# Designing a nanobody against UPF0235 protein Pan44_21920

The target is UPF0235 protein Pan44_21920, from Planctomycetota.

Target sequence: MSVPAISLVADGGDVLLPVRAQPGAKRVGVVGEHGGRLKVAVTAVAEKGKANEALVESVAEAFGLKRSQVTLVSGQTSNQKTFRLSRVSIEVVQSRLAELFEGLAR

Starting nanobody, numbered sequentially along the chain: EVQLVESGGGTVQPGGSLRLSCEVSGTSFFPIFMGWDRQAPGKQRELVATINHFGRTKYADSVKGRFAISRDKDKNTVYLEMNNLKPEDTAVYYCDVTQFSADPRGRITSWGQGTQVTVSS

Predicted complex (target, then binder):
Amino acid sequence: MSVPAISLVADGGDVLLPVRAQPGAKRVGVVGEHGGRLKVAVTAVAEKGKANEALVESVAEAFGLKRSQVTLVSGQTSNQKTFRLSRVSIEVVQSRLAELFEGLAR
Amino acid sequence: EVQLVESGGGTVQPGGSLRLSCEVSGTSFFPIFMGWDRQAPGKQRELVATINHFGRTKYADSVKGRFAISRDKDKNTVYLEMNNLKPEDTAVYYCDVTQFSADPRGRITSWGQGTQVTVSS
Repeated sequence: MSVPAISLVADGGDVLLPVRAQPGAKRVGVVGEHGGRLKVAVTAVAEKGKANEALVESVAEAFGLKRSQVTLVSGQTSNQKTFRLSRVSIEVVQSRLAELFEGLAR
Repeated sequence: EVQLVESGGGTVQPGGSLRLSCEVSGTSFFPIFMGWDRQAPGKQRELVATINHFGRTKYADSVKGRFAISRDKDKNTVYLEMNNLKPEDTAVYYCDVTQFSADPRGRITSWGQGTQVTVSS
């Protein structure tokens, strides 16, 4: 299996998702993995509050979650961030990660 | 909502080539993969080619080596280069995108209106 190992942590009914932010990109989206962190690109530069909001939306869209299910819990001023994914099991998150990296068929 | 607009279809001789394009637009959109399906008269719609965000591809056996899917990340556009076309490639070709739904096991696939490809002498 060529799915990168993302260091997810189950926390009750939630999942902690480690992210490495890439600000200043042309487009938002999931772009890979780095050191157990999901790499997520955003267009916002320099303004960390704007980048954090863009990251929440990008993570929610990538995993098919509502925006209210995604909150930043650490790393407000760092490219190494942790998001809480609420009301979603670690098994669903792992499955969706595998599909994001390797899904090619219906 | 996602909107898909195909172009580039037409009529060609056997052995000919065509390039299909699909422009994808919409808000709050991140696909698992995008691709092309086709449907010939009286047949079921079949997957032709897919490409994911990272550029990985998959092809139906019937088109391997002849068709190439690609995407332009800056324009959110998907292409299908079709070479060495055969009469059996005659079909309506549909651009498609697949994304997660709110249902934990759910997916949503969206298609365009289709573009006709006809291979005949």

All structures and binding effects here are predicted, not measured, and could be mistaken.

## 1. I32P, F33R, S101G

We begin with I32P, F33R and S101G, predicted to bind far more weakly than the starting design, our first reference. In the reference, binder I32 rests against target E99, binder F33 covers the target's G103–R106 tail, and binder S101 donates or accepts a backbone hydrogen bond with target R96. The variant has no reliable pose. Proline may distort CDR1, and arginine may repel target R106.

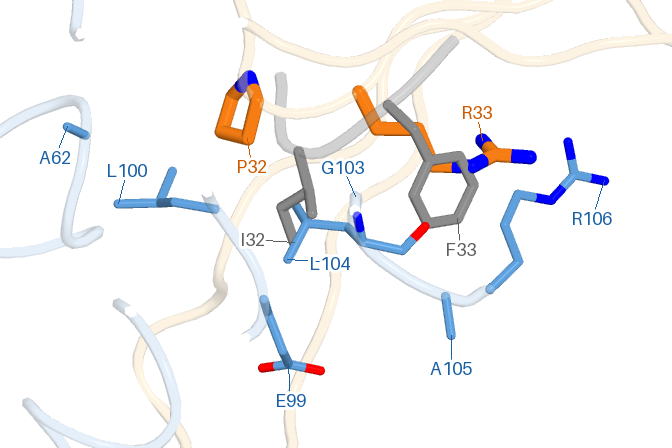
F33R and I32P near target E99 and G103–R106, with old side chains gray, new ones orange and target residues blue. Here and below, any dashes link polar atoms that lie close in one sampled model; the text counts only contacts that most of the models share.

## 2. F29D, F100V, R107E

Applied to this binder, F29D, F100V and R107E are predicted to be highly detrimental. No convincing complex emerges. Valine shrinks a side chain that lay against target F63, R96, E99 and L100. Charge may also matter: binder R107 paired with target E99, and binder F29 grazed target E61, so both new acids could face acids.

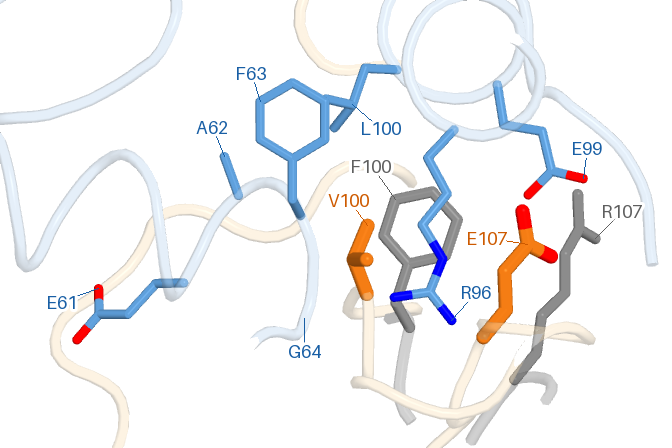
F100V and R107E, overlaid on the reference pose, near target F63, R96 and E99.

## 3. F33L, T57P, F100S

For F33L, T57P and F100S, the computed call is much worse. The binder cannot be placed with confidence. Losing two well-packed rings is a plausible cause, although proline at binder position 57, which only brushed target L104, could also disturb CDR2.

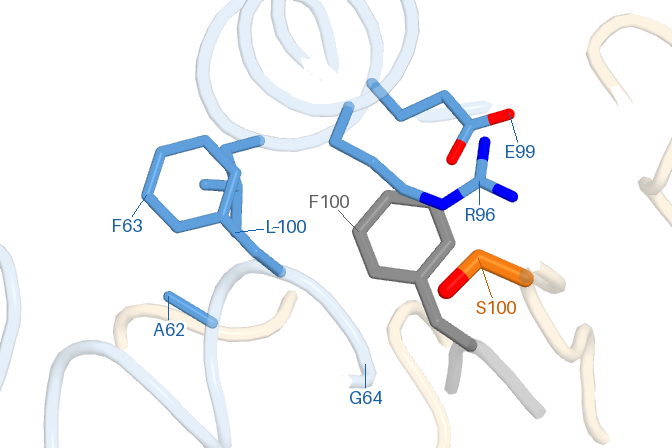
F100S beside target F63, R96, E99 and L100.

## 4. F54I, R56L, D96E

In silico, F54I, R56L and D96E should lower affinity sharply. In the reference, binder F54 lies against target V31, G32 and F101, binder D96 forms a salt bridge with target R106, and binder R56 makes only glancing contact. Without a dependable new pose, we can only suspect poorer packing or a misaligned charge pair.

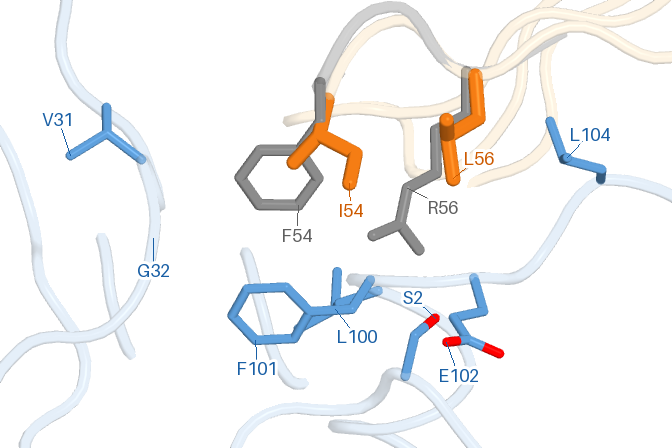
F54I and R56L, overlaid on the reference pose, near target V31, F101 and L104.

## 5. F30R, F33L, T50E

F30R, F33L and T50E are expected to weaken binding greatly. No pose is trustworthy. Binder F30 touched a largely nonpolar patch including target V30, A62 and L100, while binder T50 hydrogen-bonded to the backbone of target L104. Burying charges there may be costly, and the ring at binder position 33 is lost too.

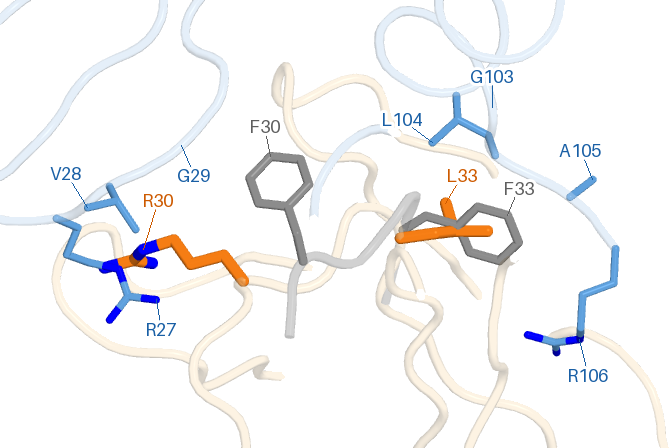
F30R and F33L, overlaid on the reference pose, near target R27–G29 and G103–R106.

## 6. F30M, F33W, F54Y

The short version for F30M, F33W and F54Y: much worse predicted binding. These mutations look conservative, yet the variant finds no reliable pose. All three phenylalanines sat against the target, so shape may matter beyond hydrophobicity at one or more of them.

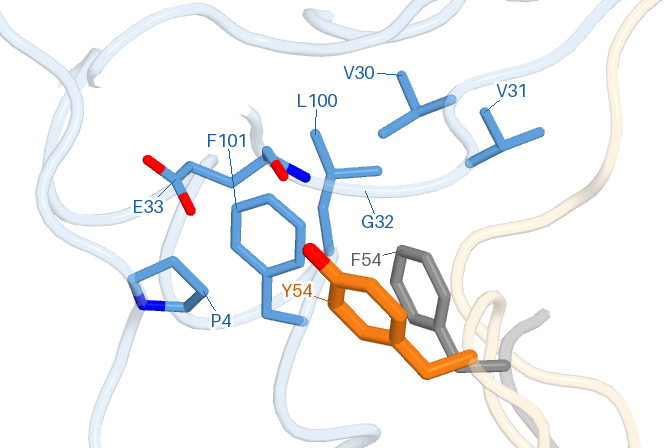
F54Y beside target V31, G32 and F101.

## 7. F30L, F33T, F100I

Next come F30L, F33T and F100I, predicted to reduce binding severely. Three interface rings become smaller, branched side chains, and the binder's placement becomes uncertain. The replacements probably cannot reproduce the broad, flat contact of phenylalanine.

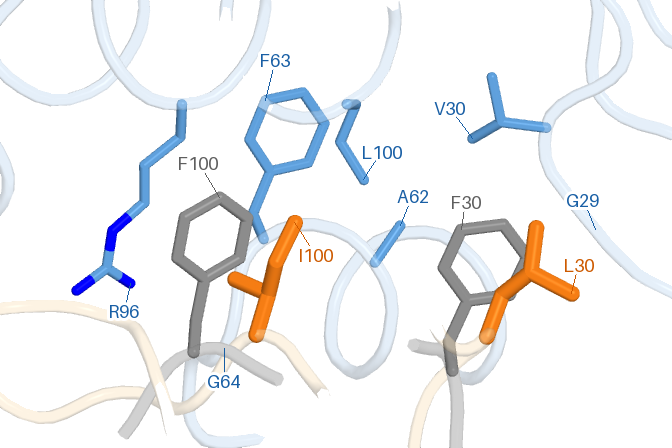
F30L and F100I, overlaid on the reference pose, near target V30, F63 and R96.

## 8. F33Y, D96Y, Q99R

Applied together, F33Y, D96Y and Q99R are predicted to benefit binding, and all three pass into the new reference. Binder Y33 keeps the packing along target G103–R106 and adds hydrogen bonds to the backbone of target A105 and R106. Binder Y96 trades a salt bridge for packing and a hydrogen bond with that same arginine. Binder position 99 has no stable contact before or after.

Tyrosine plausibly suits this tail by offering both a ring and a hydroxyl, but no mutation is isolated. Other contacts shift too: binder P104 gains target V92, while binder F100 loses target L100.

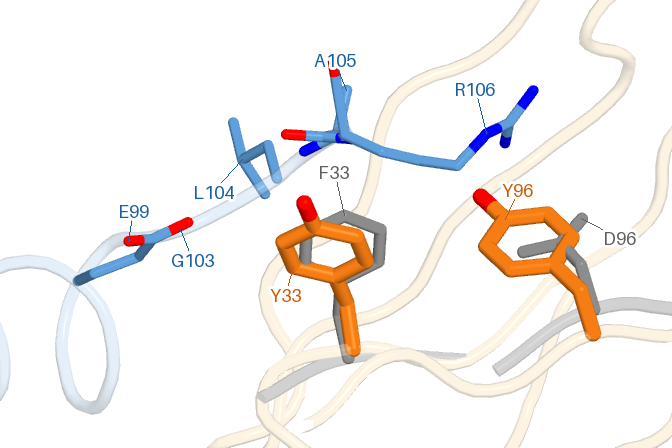
F33Y and D96Y beside target E99 and G103–R106.

## 9. F30W, S101K, R105K

For F30W, S101K and R105K, the modelled call is far worse. Binder W30 loses phenylalanine's contacts with target G29, E61 and A62, perhaps because its shape fits poorly. Binder K101 retains the backbone bond to target R96, but binder D103 loses its own, and binder position 105 no longer grazes that arginine.

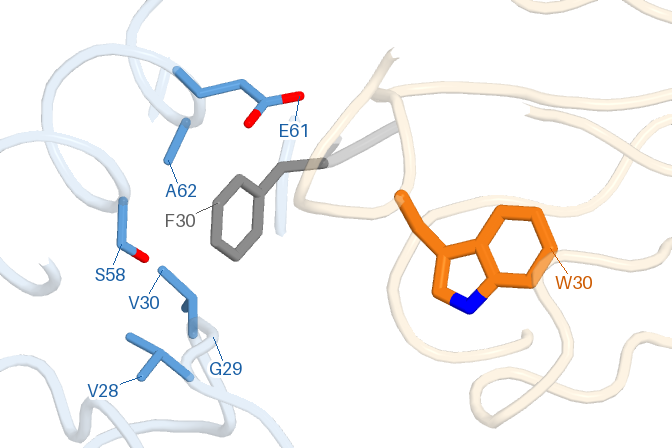
F30W beside target G29, E61 and A62.

## 10. Y33R, R56G, Y96D

In silico, Y33R, R56G and Y96D should lower affinity. Binder R33 gains a salt bridge to target E99 but gives up the tail. Binder G56 and D96 make no lasting contact, and binder D37 loses its bridge to target R106. One new charge pair apparently cannot replace that grip.

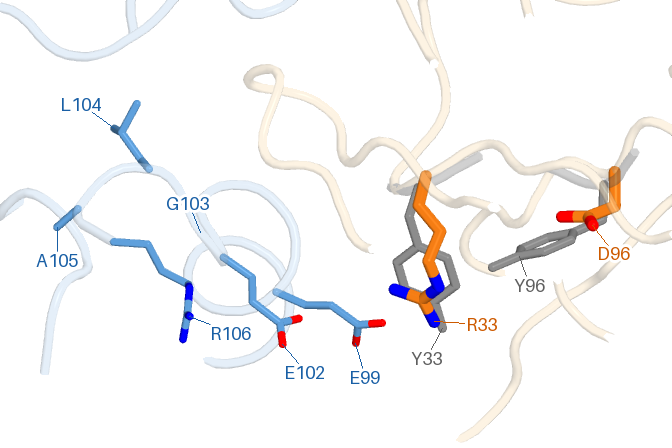
Y33R and Y96D beside target E99 and G103–R106.

## 11. H53N, F100Y, R105Q

H53N, F100Y and R105Q are expected to weaken binding substantially. Binder Y100 keeps its packing and adds a hydrogen bond to target E99. However, binder N53 loses histidine's bond to the backbone of target V30, binder Q105 makes no stable contact, and two CDR3 backbone bonds to target R96 disappear. These losses may outweigh the added bond.

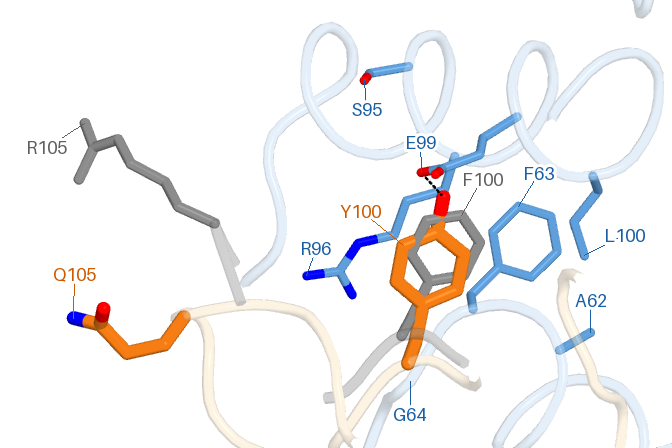
F100Y and R105Q beside target F63, R96 and E99.

## 12. Y33N, F100V, S101T

In short, Y33N, F100V and S101T give far weaker predicted binding. No credible pose remains. Removing the rings that covered the target's tail and its F63, R96 and E99 patch is a likely explanation, though threonine's part cannot be separated.

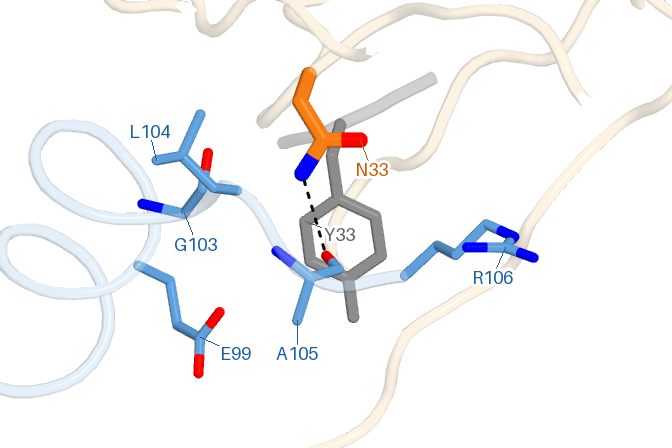
Y33N beside target E99 and G103–R106.

## 13. I32S, K58N, R107L

We turn to I32S, K58N and R107L, predicted to reduce binding steeply. In the reference, target E99 meets binder I32 and forms a salt bridge with binder R107, while binder K58 leans on target L104. The new pose is unresolved, but leucine cannot pair with an acid, and the shorter polar residues probably pack less well.

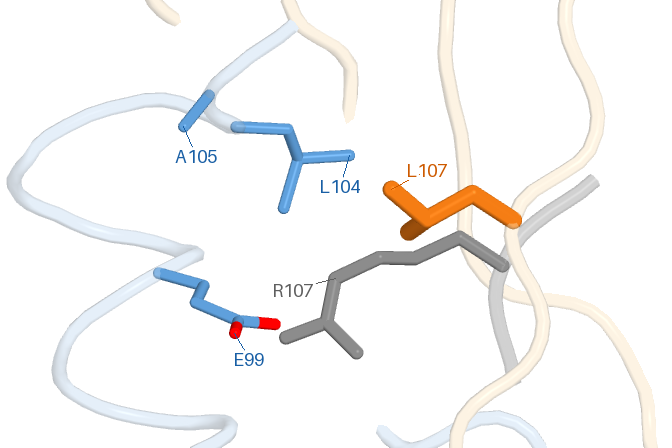
R107L beside target E99, L104 and A105.

## 14. F29L, M34Q, A102P

In this binder, F29L, M34Q and A102P are predicted to be beneficial, and the variant becomes the reference. Where phenylalanine only grazed target E61, binder L29 packs against it and bonds to it through the backbone. Binder position 34 still lacks stable contact, and binder P102, like alanine, just brushes target G64. Leucine may let CDR1 settle closer, and proline may stiffen CDR3, but their shares are unknown.

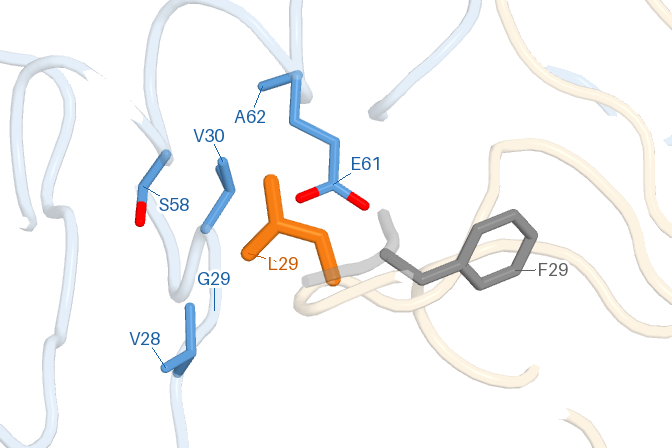
F29L beside target V28, E61 and A62.

## 15. F54I, R56K, R107K

For F54I, R56K and R107K, the predicted call is worse. Binder F54 covered target V30, V31, L100 and F101, of which isoleucine keeps only the last. In the current reference, binder R56 forms a salt bridge and hydrogen bond with target E102, and lysine loses both. Binder K107 preserves the bridge to target E99, so the contacts point toward the other two mutations.

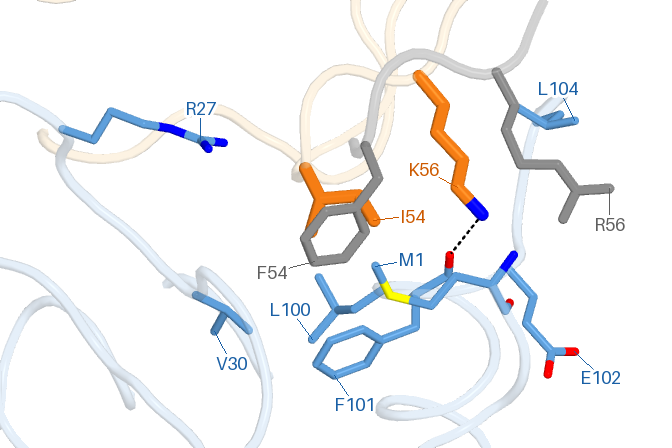
F54I and R56K beside target V30, F101, E102 and L104.

## 16. F54Y, S101R, P102Y

In silico, F54Y, S101R and P102Y should lower affinity greatly. Binder Y54 bonds to the backbone of target G32 but leaves target V30 and L100. Binder R101 keeps its backbone bond, and binder Y102 engages target G64 and K66. Elsewhere, binder L29 loses its bond to target E61. This mixed exchange does not explain so large a drop.

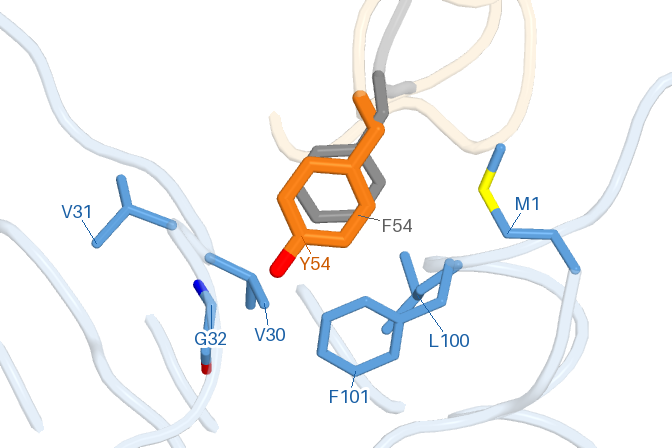
F54Y beside target V30–G32, L100 and F101.

## 17. S28H, F54W, P102T

S28H, F54W and P102T are expected to weaken binding. Binder H28 loses the backbone bond to target E61, and neighbouring binder L29 stops packing there. Binder W54, though larger, no longer engages target V31 or L100. A new backbone bond between binder T102 and target G64 seems insufficient compensation.

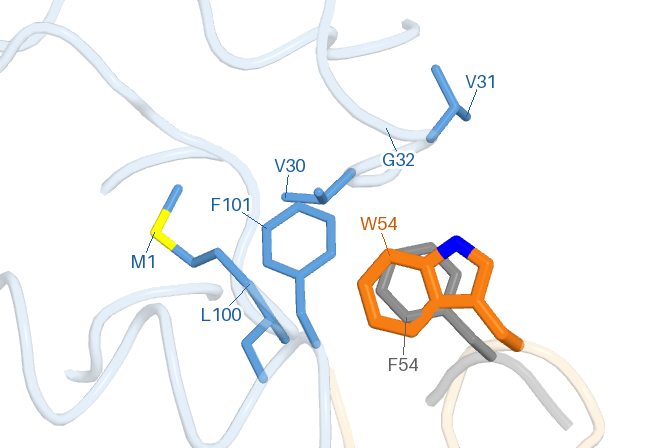
F54W beside target V30, V31, L100 and F101.

## 18. L29K, R56G, F100M

The short version for L29K, R56G and F100M: much worse predicted binding. Binder K29 only skims target E61, and binder G56 loses the bonds to target E102. Binder M100 retains the ring's partners, yet binder S101 and D103 lose their backbone bonds to target R96, suggesting that CDR3 sits differently.

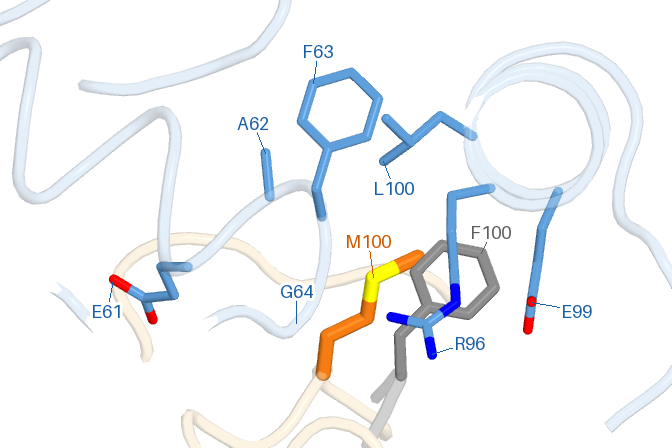
F100M beside target F63, G64, R96 and E99.

## What this target wants from a binder

The best design is variant 14, predicted to bind far better than the start, with moderate confidence in its modelled interface. It carries F29L, F33Y, M34Q, D96Y, Q99R and A102P.

Final sequence: EVQLVESGGGTVQPGGSLRLSCEVSGTSLFPIYQGWDRQAPGKQRELVATINHFGRTKYADSVKGRFAISRDKDKNTVYLEMNNLKPEDTAVYYCYVTRFSPDPRGRITSWGQGTQVTVSS

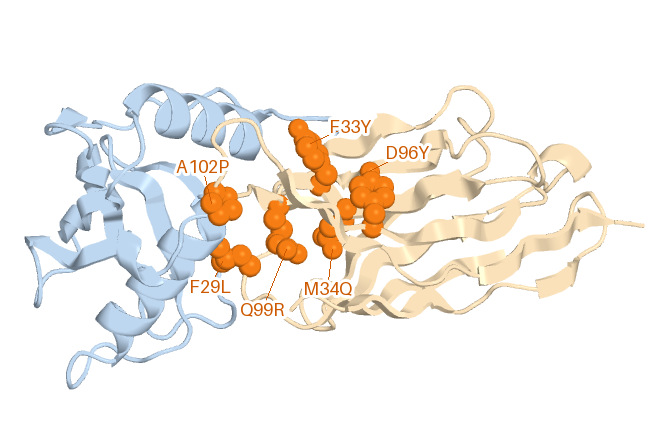
The final complex, with the target pale blue, the binder pale orange and side chains that differ from the start as orange spheres.

Because mutations come in threes, individual preferences are inferences. The predictions favor tyrosines at binder positions 33 and 96 against the target's tail, with binder D37 pairing with target R106. They favor phenylalanine at binder position 54, against target V30, V31, L100 and F101, and at binder position 100, against target F63, R96 and E99. Binder F30 also seems worth keeping: it is not among the final contacts, but every variant replacing it fares far worse.

Around these rings, the predictions favor binder S28 and L29 at target E61, binder H53 at target V30, binder R56 at target E102, binder I32 and R107 at target E99, and a CDR3 backbone that can bond to target R96. They disfavor swapping the interface rings for small or charged residues, placing acids opposite the target's glutamates, and assuming that any aromatic can stand in for phenylalanine.